# Fitting a minibinder to a Caballeronia transcriptional regulator

A phenylalanine projects from a helix of the target, a two-component transcriptional regulator from Caballeronia. Beside it lie a patch of leucine and valine side chains and a proline-containing loop, with aspartates at the edges of the site.

Target sequence: MAIVLVVDDEPAISSSLSFLLHDVGHEVLTASNGAEALELAEQRNPAVVVSDWLMPVMGGAELRRAFARNSVLCSVPFIFMSGTAHSGETQGTAFLQKPFDVAELLEALAECLRNRAHADPYPR

Starting binder, 64 residues: MYSREEIYEEMAKAIEKAKKGPPMEEVFDEYEDYFEEALKMDESELPQEIRIQLYLYKRAKERQ

The binder lays its third helix across this site, while its first two helices meet that phenylalanine, target Phe19. Every structure and effect on binding described here is computed by a prediction model, not measured. Each mutant carries substitutions in the binder and is compared with its parent, the best design so far, called the incumbent.

## The charged edges

Q: Binder Arg51 rests against target Pro99 and forms a salt bridge with target Asp101, while binder Arg59 pairs with target Asp23. What does R51K+R59Y do?

A: It gives a poorer predicted binder. Lys51 keeps the arginine's contacts, but Tyr59 only grazes target Asp23, and binder Leu56 loses touch with that residue. The missing salt bridge is the likelier cause.

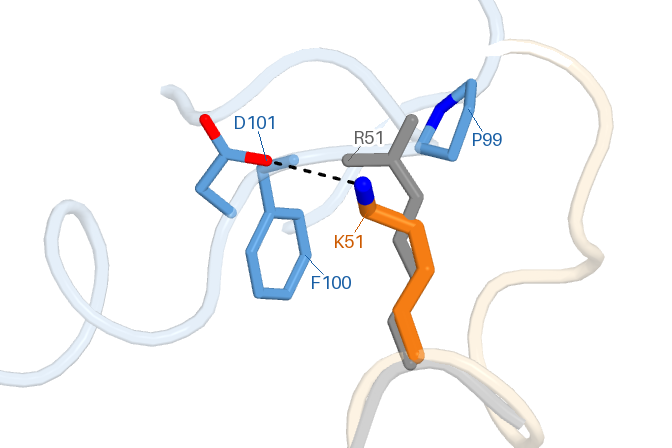
R51K beside target Pro99, Phe100 and Asp101, with the old side chain gray, the new one orange and target residues blue. Dashes in these pictures mark polar contacts in a single prediction; the text follows the consensus of the predictions, so the two can differ.

Q: Binder Arg63 also forms a salt bridge with target Asp23. What if it changes along with Arg51, the partner of target Asp101, in R51Y+R63P?

A: This mutant is a poorer predicted binder. Tyr51 still meets target Pro99, but neither position keeps its salt bridge, and binder Tyr55 leaves target Leu106. Lost charge pairing probably matters, and proline may also fray the helix end.

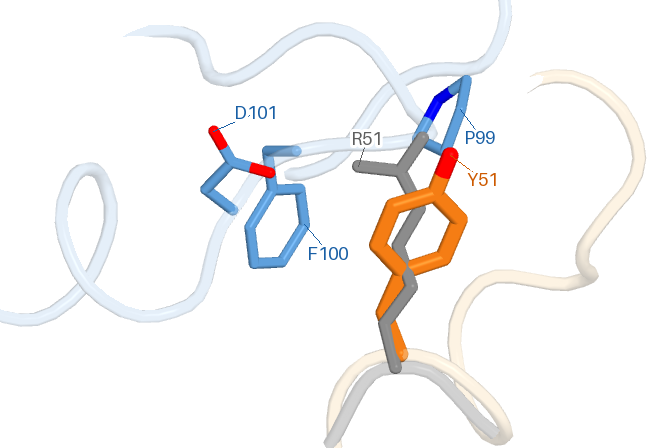
R51Y beside target Pro99, Phe100 and Asp101.

## Along the target's loop

Q: Binder Ala18 touches target Phe19. Binder Gln48 lies against target Pro99 and Phe100, hydrogen bonding to the latter's backbone. How does A18E+Q48K fare?

A: It is a far poorer predicted binder, with no reliable placement on the target. Putting charges beside nonpolar groups may be costly, but there are no trustworthy contacts to check.

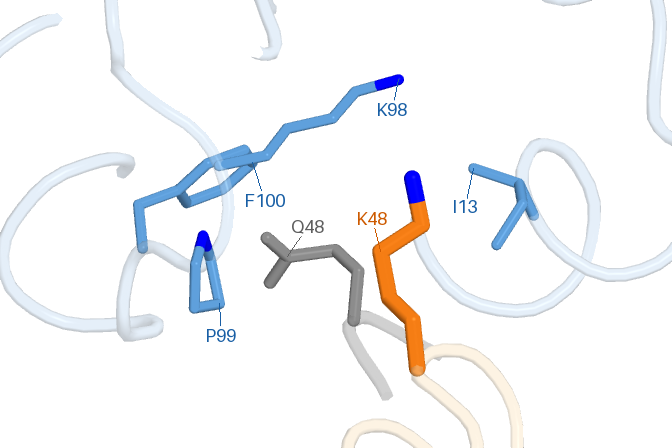
Q48K with target Ile13, Lys98, Pro99 and Phe100.

Q: Binder Tyr55 covers target Leu20, Val102 and Leu106. What happens when it and the loop-binding Gln48 change in Q48F+Y55S?

A: The result is a poorer predicted binder. Phe48 adds contact with target Ile13 and Lys98 but cannot make the hydrogen bond, and Ser55 reaches only target Val102. The added packing apparently fails to offset those losses.

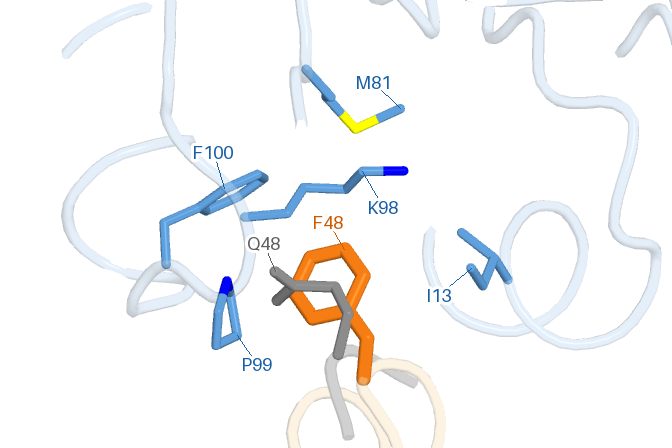
Q48F among target Ile13, Met81, Lys98, Pro99 and Phe100.

## The hydrophobic patch

Q: Binder Ile52 nestles among target Ser16, Leu17, Leu20 and Val102. What comes of I52V+R59Y, which also replaces an arginine paired with target Asp23?

A: A far poorer predicted binder results. Val52 keeps the same neighbors, Tyr59 hardly reaches target Asp23, and binder Gln48 leaves target Pro99. The drop exceeds that of R51K+R59Y, hinting that the smaller valine fills the space less well.

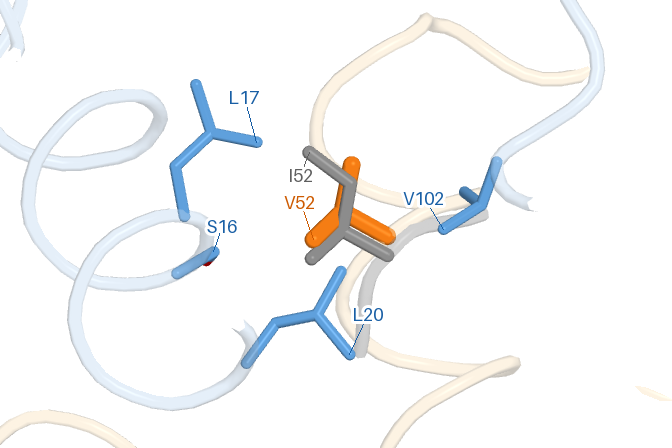
I52V among target Ser16, Leu17, Leu20 and Val102.

Q: Binder Leu56 sits against target Phe19, Leu20 and Asp23, and binder Gln48 bonds to the target loop. What does Q48N+L56N give?

A: It gives a far poorer predicted binder whose position is uncertain. Asparagine may be too short at 48, too polar at 56, or both.

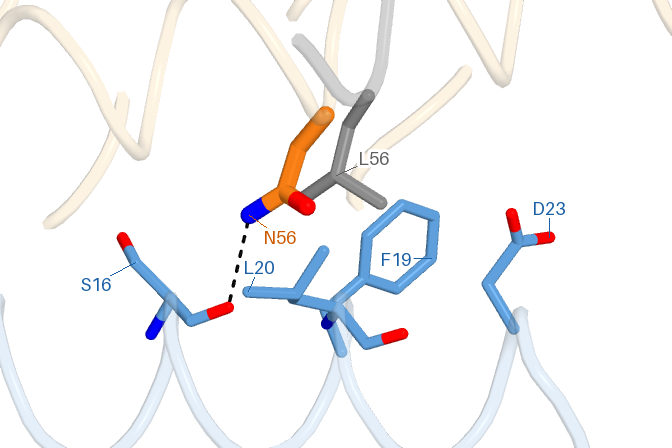
L56N with target Ser16, Phe19, Leu20 and Asp23.

Q: Binder Ser44, in a loop, has no lasting contact with the target, whereas binder Ile52 sits in the middle of the patch. What about S44N+I52Y?

A: This is a far poorer predicted binder, and no dependable complex emerges. Tyrosine's bulk in a confined spot is the more plausible cause, though the pair does not isolate it.

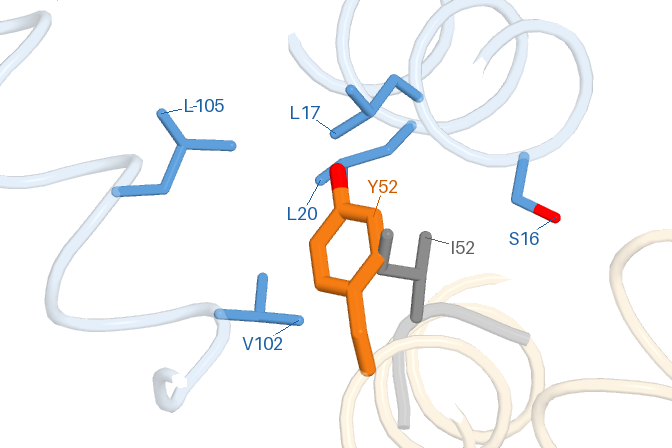
I52Y, laid onto the incumbent's pose, with target Ser16, Leu17, Leu20, Val102 and Leu105.

Q: Binder Met24, on the second helix, touches target Phe19. How does changing it together with the central Ile52, in M24I+I52T, turn out?

A: The mutant is a far poorer predicted binder and cannot be placed with confidence. Threonine is branched like isoleucine but would bring a hydroxyl among nonpolar side chains, a possible penalty.

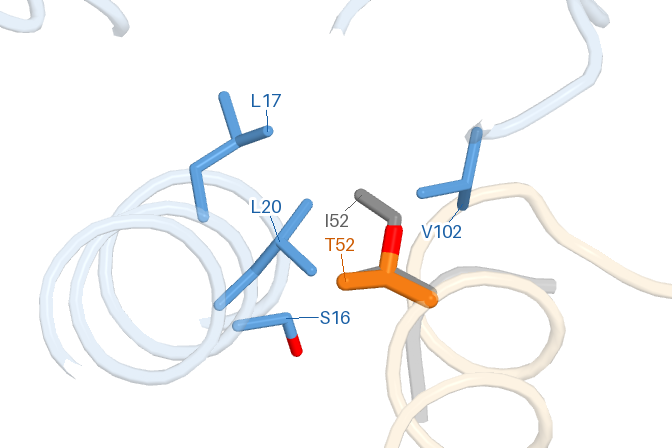
I52T, laid onto the incumbent's pose, with target Ser16, Leu17, Leu20 and Val102.

## The binder's first helix

Q: Binder Ala18 and Lys19 both touch target Phe19, and the lysine hydrogen bonds to target Ser15. What does A18M+K19M do?

A: It makes a better predicted binder, which becomes the incumbent, so both methionines carry forward. Met18 lies against target Phe19, and Met19 against target Ser15 without the hydrogen bond. Binder Ile15 now reaches target Ala12, and binder Arg51 gains a hydrogen bond to the backbone of target Pro99. A more nonpolar face may seat the whole binder better, though neither substitution can be credited alone.

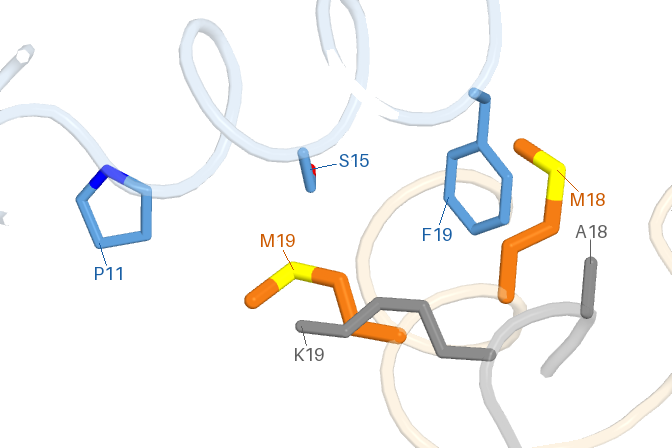
A18M+K19M beside target Pro11, Ser15 and Phe19.

## Along the binder's third helix

Q: Binder Glu49 contacts target Ala12 and Ile13, one turn from binder Ile52 in the patch. How does E49Q+I52L compare with the new incumbent?

A: It is a far poorer predicted binder. Gln49 keeps only target Ala12, while Leu52 gains target Ile13 but gives up Leu20 and Val102. The recently gained contacts of binder Ile15 and Arg51 also vanish. Leucine matches isoleucine in size, so its different branching may be at fault.

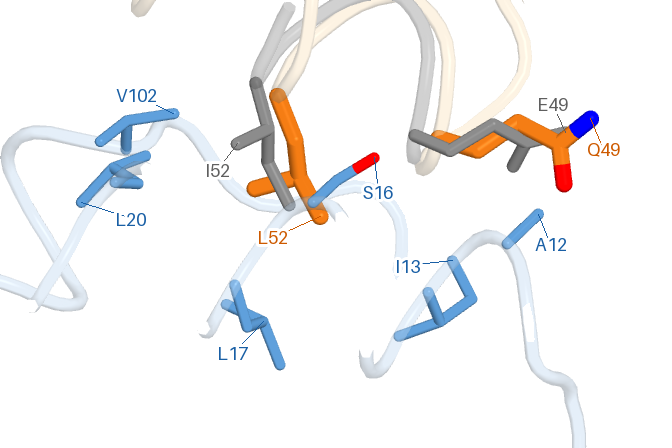
E49Q+I52L with target Ala12, Ile13, Ser16, Leu17, Leu20 and Val102.

Q: What follows from E49M+R63M, replacing the glutamate beside target Ala12 and Ile13 and an arginine paired with target Asp23?

A: The outcome is a far poorer predicted binder. Met49 retains its neighbors, but Met63 makes no stable contact. Binder Leu56 parts from target Asp23, and binder Arg51 loses its bond to the target backbone. A looser hold on that aspartate is a plausible contributor.

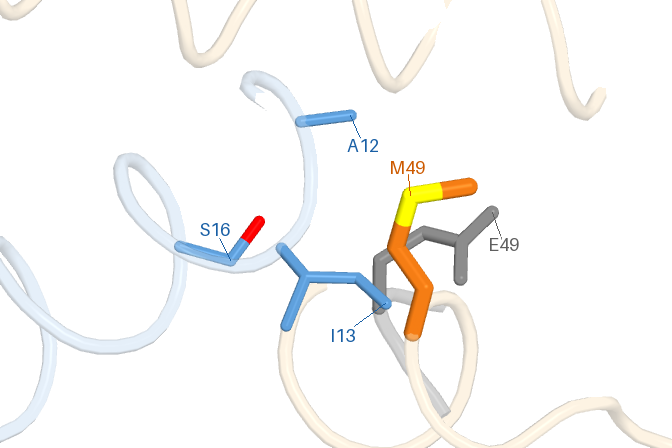
E49M beside target Ala12, Ile13 and Ser16.

Q: With binder Met24 against target Phe19 and binder Ile52 in the patch, what is the effect of M24Q+I52F?

A: It yields a far poorer predicted binder. Gln24 still meets target Phe19, and Phe52 adds target Phe100 to its neighbors. However, target Pro99 loses its contact with binder Gln48 and its hydrogen bond to binder Arg51. The ring may wedge the binder away from the loop, so touching more residues need not mean fitting better.

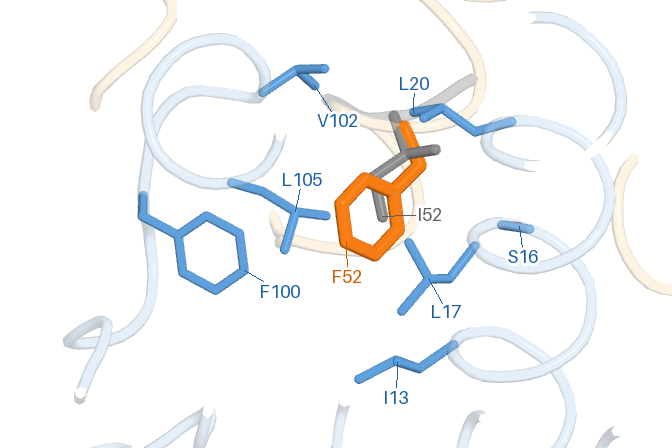
I52F among target Ile13, Ser16, Leu17, Leu20, Phe100, Val102 and Leu105.

Q: What about I52L+R63I, which alters the central isoleucine and an arginine bridging to target Asp23?

A: This too is a far poorer predicted binder. Leu52 again misses target Leu20 and Val102, Ile63 finds no steady partner, and target Ala12 loses binder Ile15 and Glu49. The repeated pattern suggests leucine has an unsuitable shape here, though the lost salt bridge may share the blame.

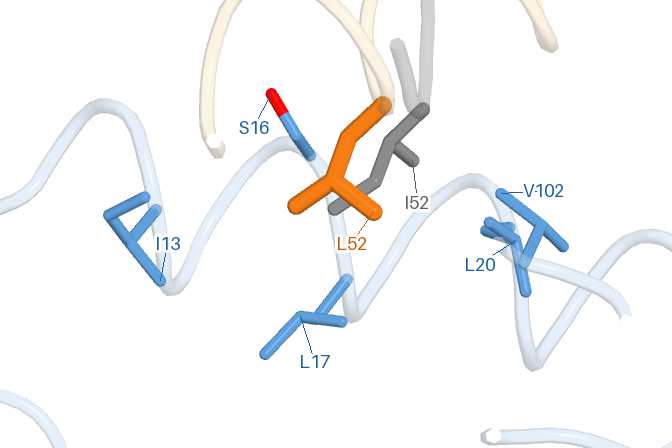
I52L among target Ile13, Ser16, Leu17, Leu20 and Val102.

Q: Binder Gln48 bonds to the backbone of target Phe100, and binder Tyr55 covers target Leu20, Val102 and Leu106. How does Q48R+Y55F fare?

A: It is a far poorer predicted binder, without a credible bound arrangement. Position 55 loses only a hydroxyl, so suspicion falls on Arg48. Like the lysine tried there, it would put positive charge near target Lys98.

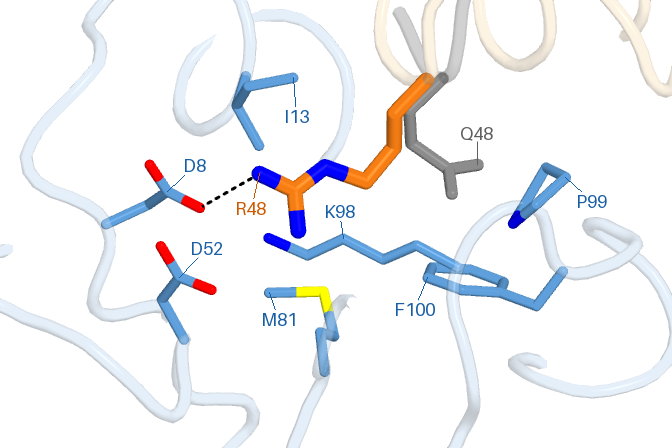
Q48R with target residues including Ile13, Lys98, Pro99 and Phe100.

## Around target Phe19 and Ser16

Q: Binder Ile7 has no regular target contact, and binder Met24 touches target Phe19. What does I7V+M24F do?

A: It produces a better predicted binder, and both substitutions join the incumbent. Val7 stays out of the interface, while Phe24 meets target Phe19 and Asp23, and binder Arg59 gains contact with target Val24. Contact between aromatic rings is the likelier explanation, although an indirect effect of Val7 is possible.

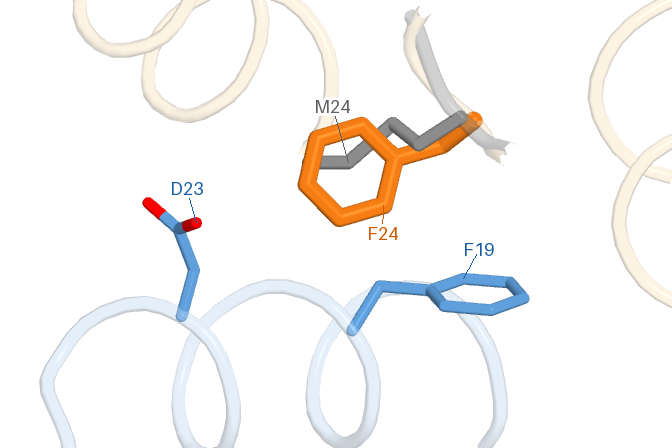
M24F beside target Phe19 and Asp23.

Q: Binder Glu43, in a loop, lies near the similarly charged target Asp101, and binder Ile52 contacts target Ser16 and the patch. What comes of E43V+I52V?

A: The mutant is a poorer predicted binder. Val43 removes the like charge and makes no lasting contact, while Val52 keeps the same neighbors. These contacts do not explain the decline, though looser filling by Val52 would fit both mutants that carry it.

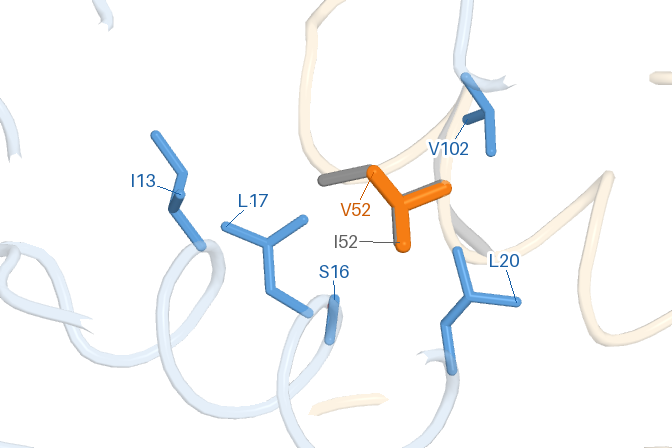
I52V among target Ile13, Ser16, Leu17, Leu20 and Val102.

Q: Binder Glu37, on the second helix, has no steady target partner, while binder Gln53 touches and hydrogen bonds to target Ser16. How does E37A+Q53I turn out?

A: It is a poorer predicted binder. Ala37 stays clear of the target, and Ile53 merely brushes target Ser16. Binder Phe24, Ile52 and Tyr55 lose target Asp23, Val102 and Leu106, respectively. The glutamine's hydrogen bond may help hold the helix in position.

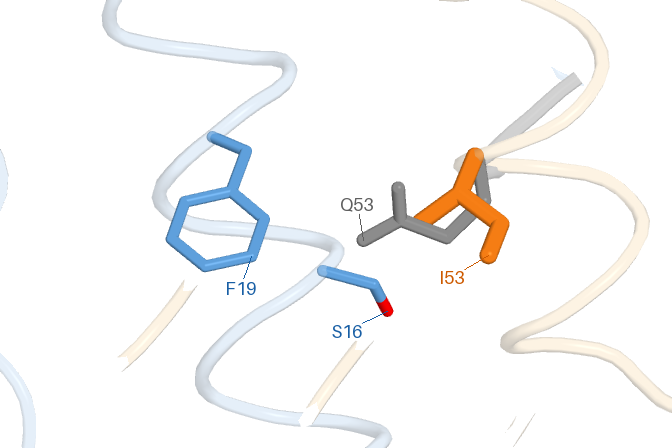
Q53I beside target Ser16 and Phe19.

## The whole interface

The best design carries I7V+A18M+K19M+M24F. It is a far better predicted binder than the start, with a confidently modelled interface.

Final sequence: MYSREEVYEEMAKAIEKMMKGPPFEEVFDEYEDYFEEALKMDESELPQEIRIQLYLYKRAKERQ

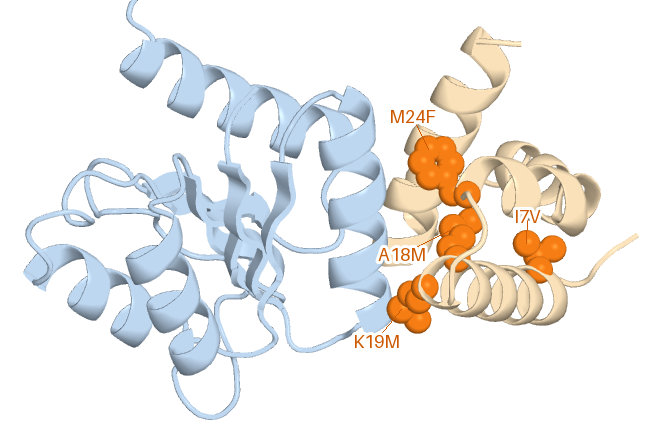
The final complex, with the target pale blue, the binder pale orange and side chains that differ from the start as orange spheres.

Because substitutions come in pairs, preferences at single positions are inferences. The predictions favor a nonpolar center of binder Ile52, Tyr55 and Leu56 around target Leu20. Shape seems especially important at 52, where every mutant with valine, leucine, threonine, phenylalanine or tyrosine falls behind.

Around that center, they favor polar partners: binder Gln48 for the backbone of target Phe100, binder Gln53 for target Ser16, binder Arg51 for target Asp101, and binder Arg59 and Arg63 for target Asp23. Binder Glu49 is best kept beside target Ala12 and Ile13. On the flank facing target Ser15 and Phe19, they favor sizeable nonpolar side chains, with methionine at binder positions 18 and 19 and phenylalanine at 24. They disfavor reshaping binder position 52, placing positive charge at 48, putting small polar residues at 55 or 56, and giving up the salt bridges at the edges.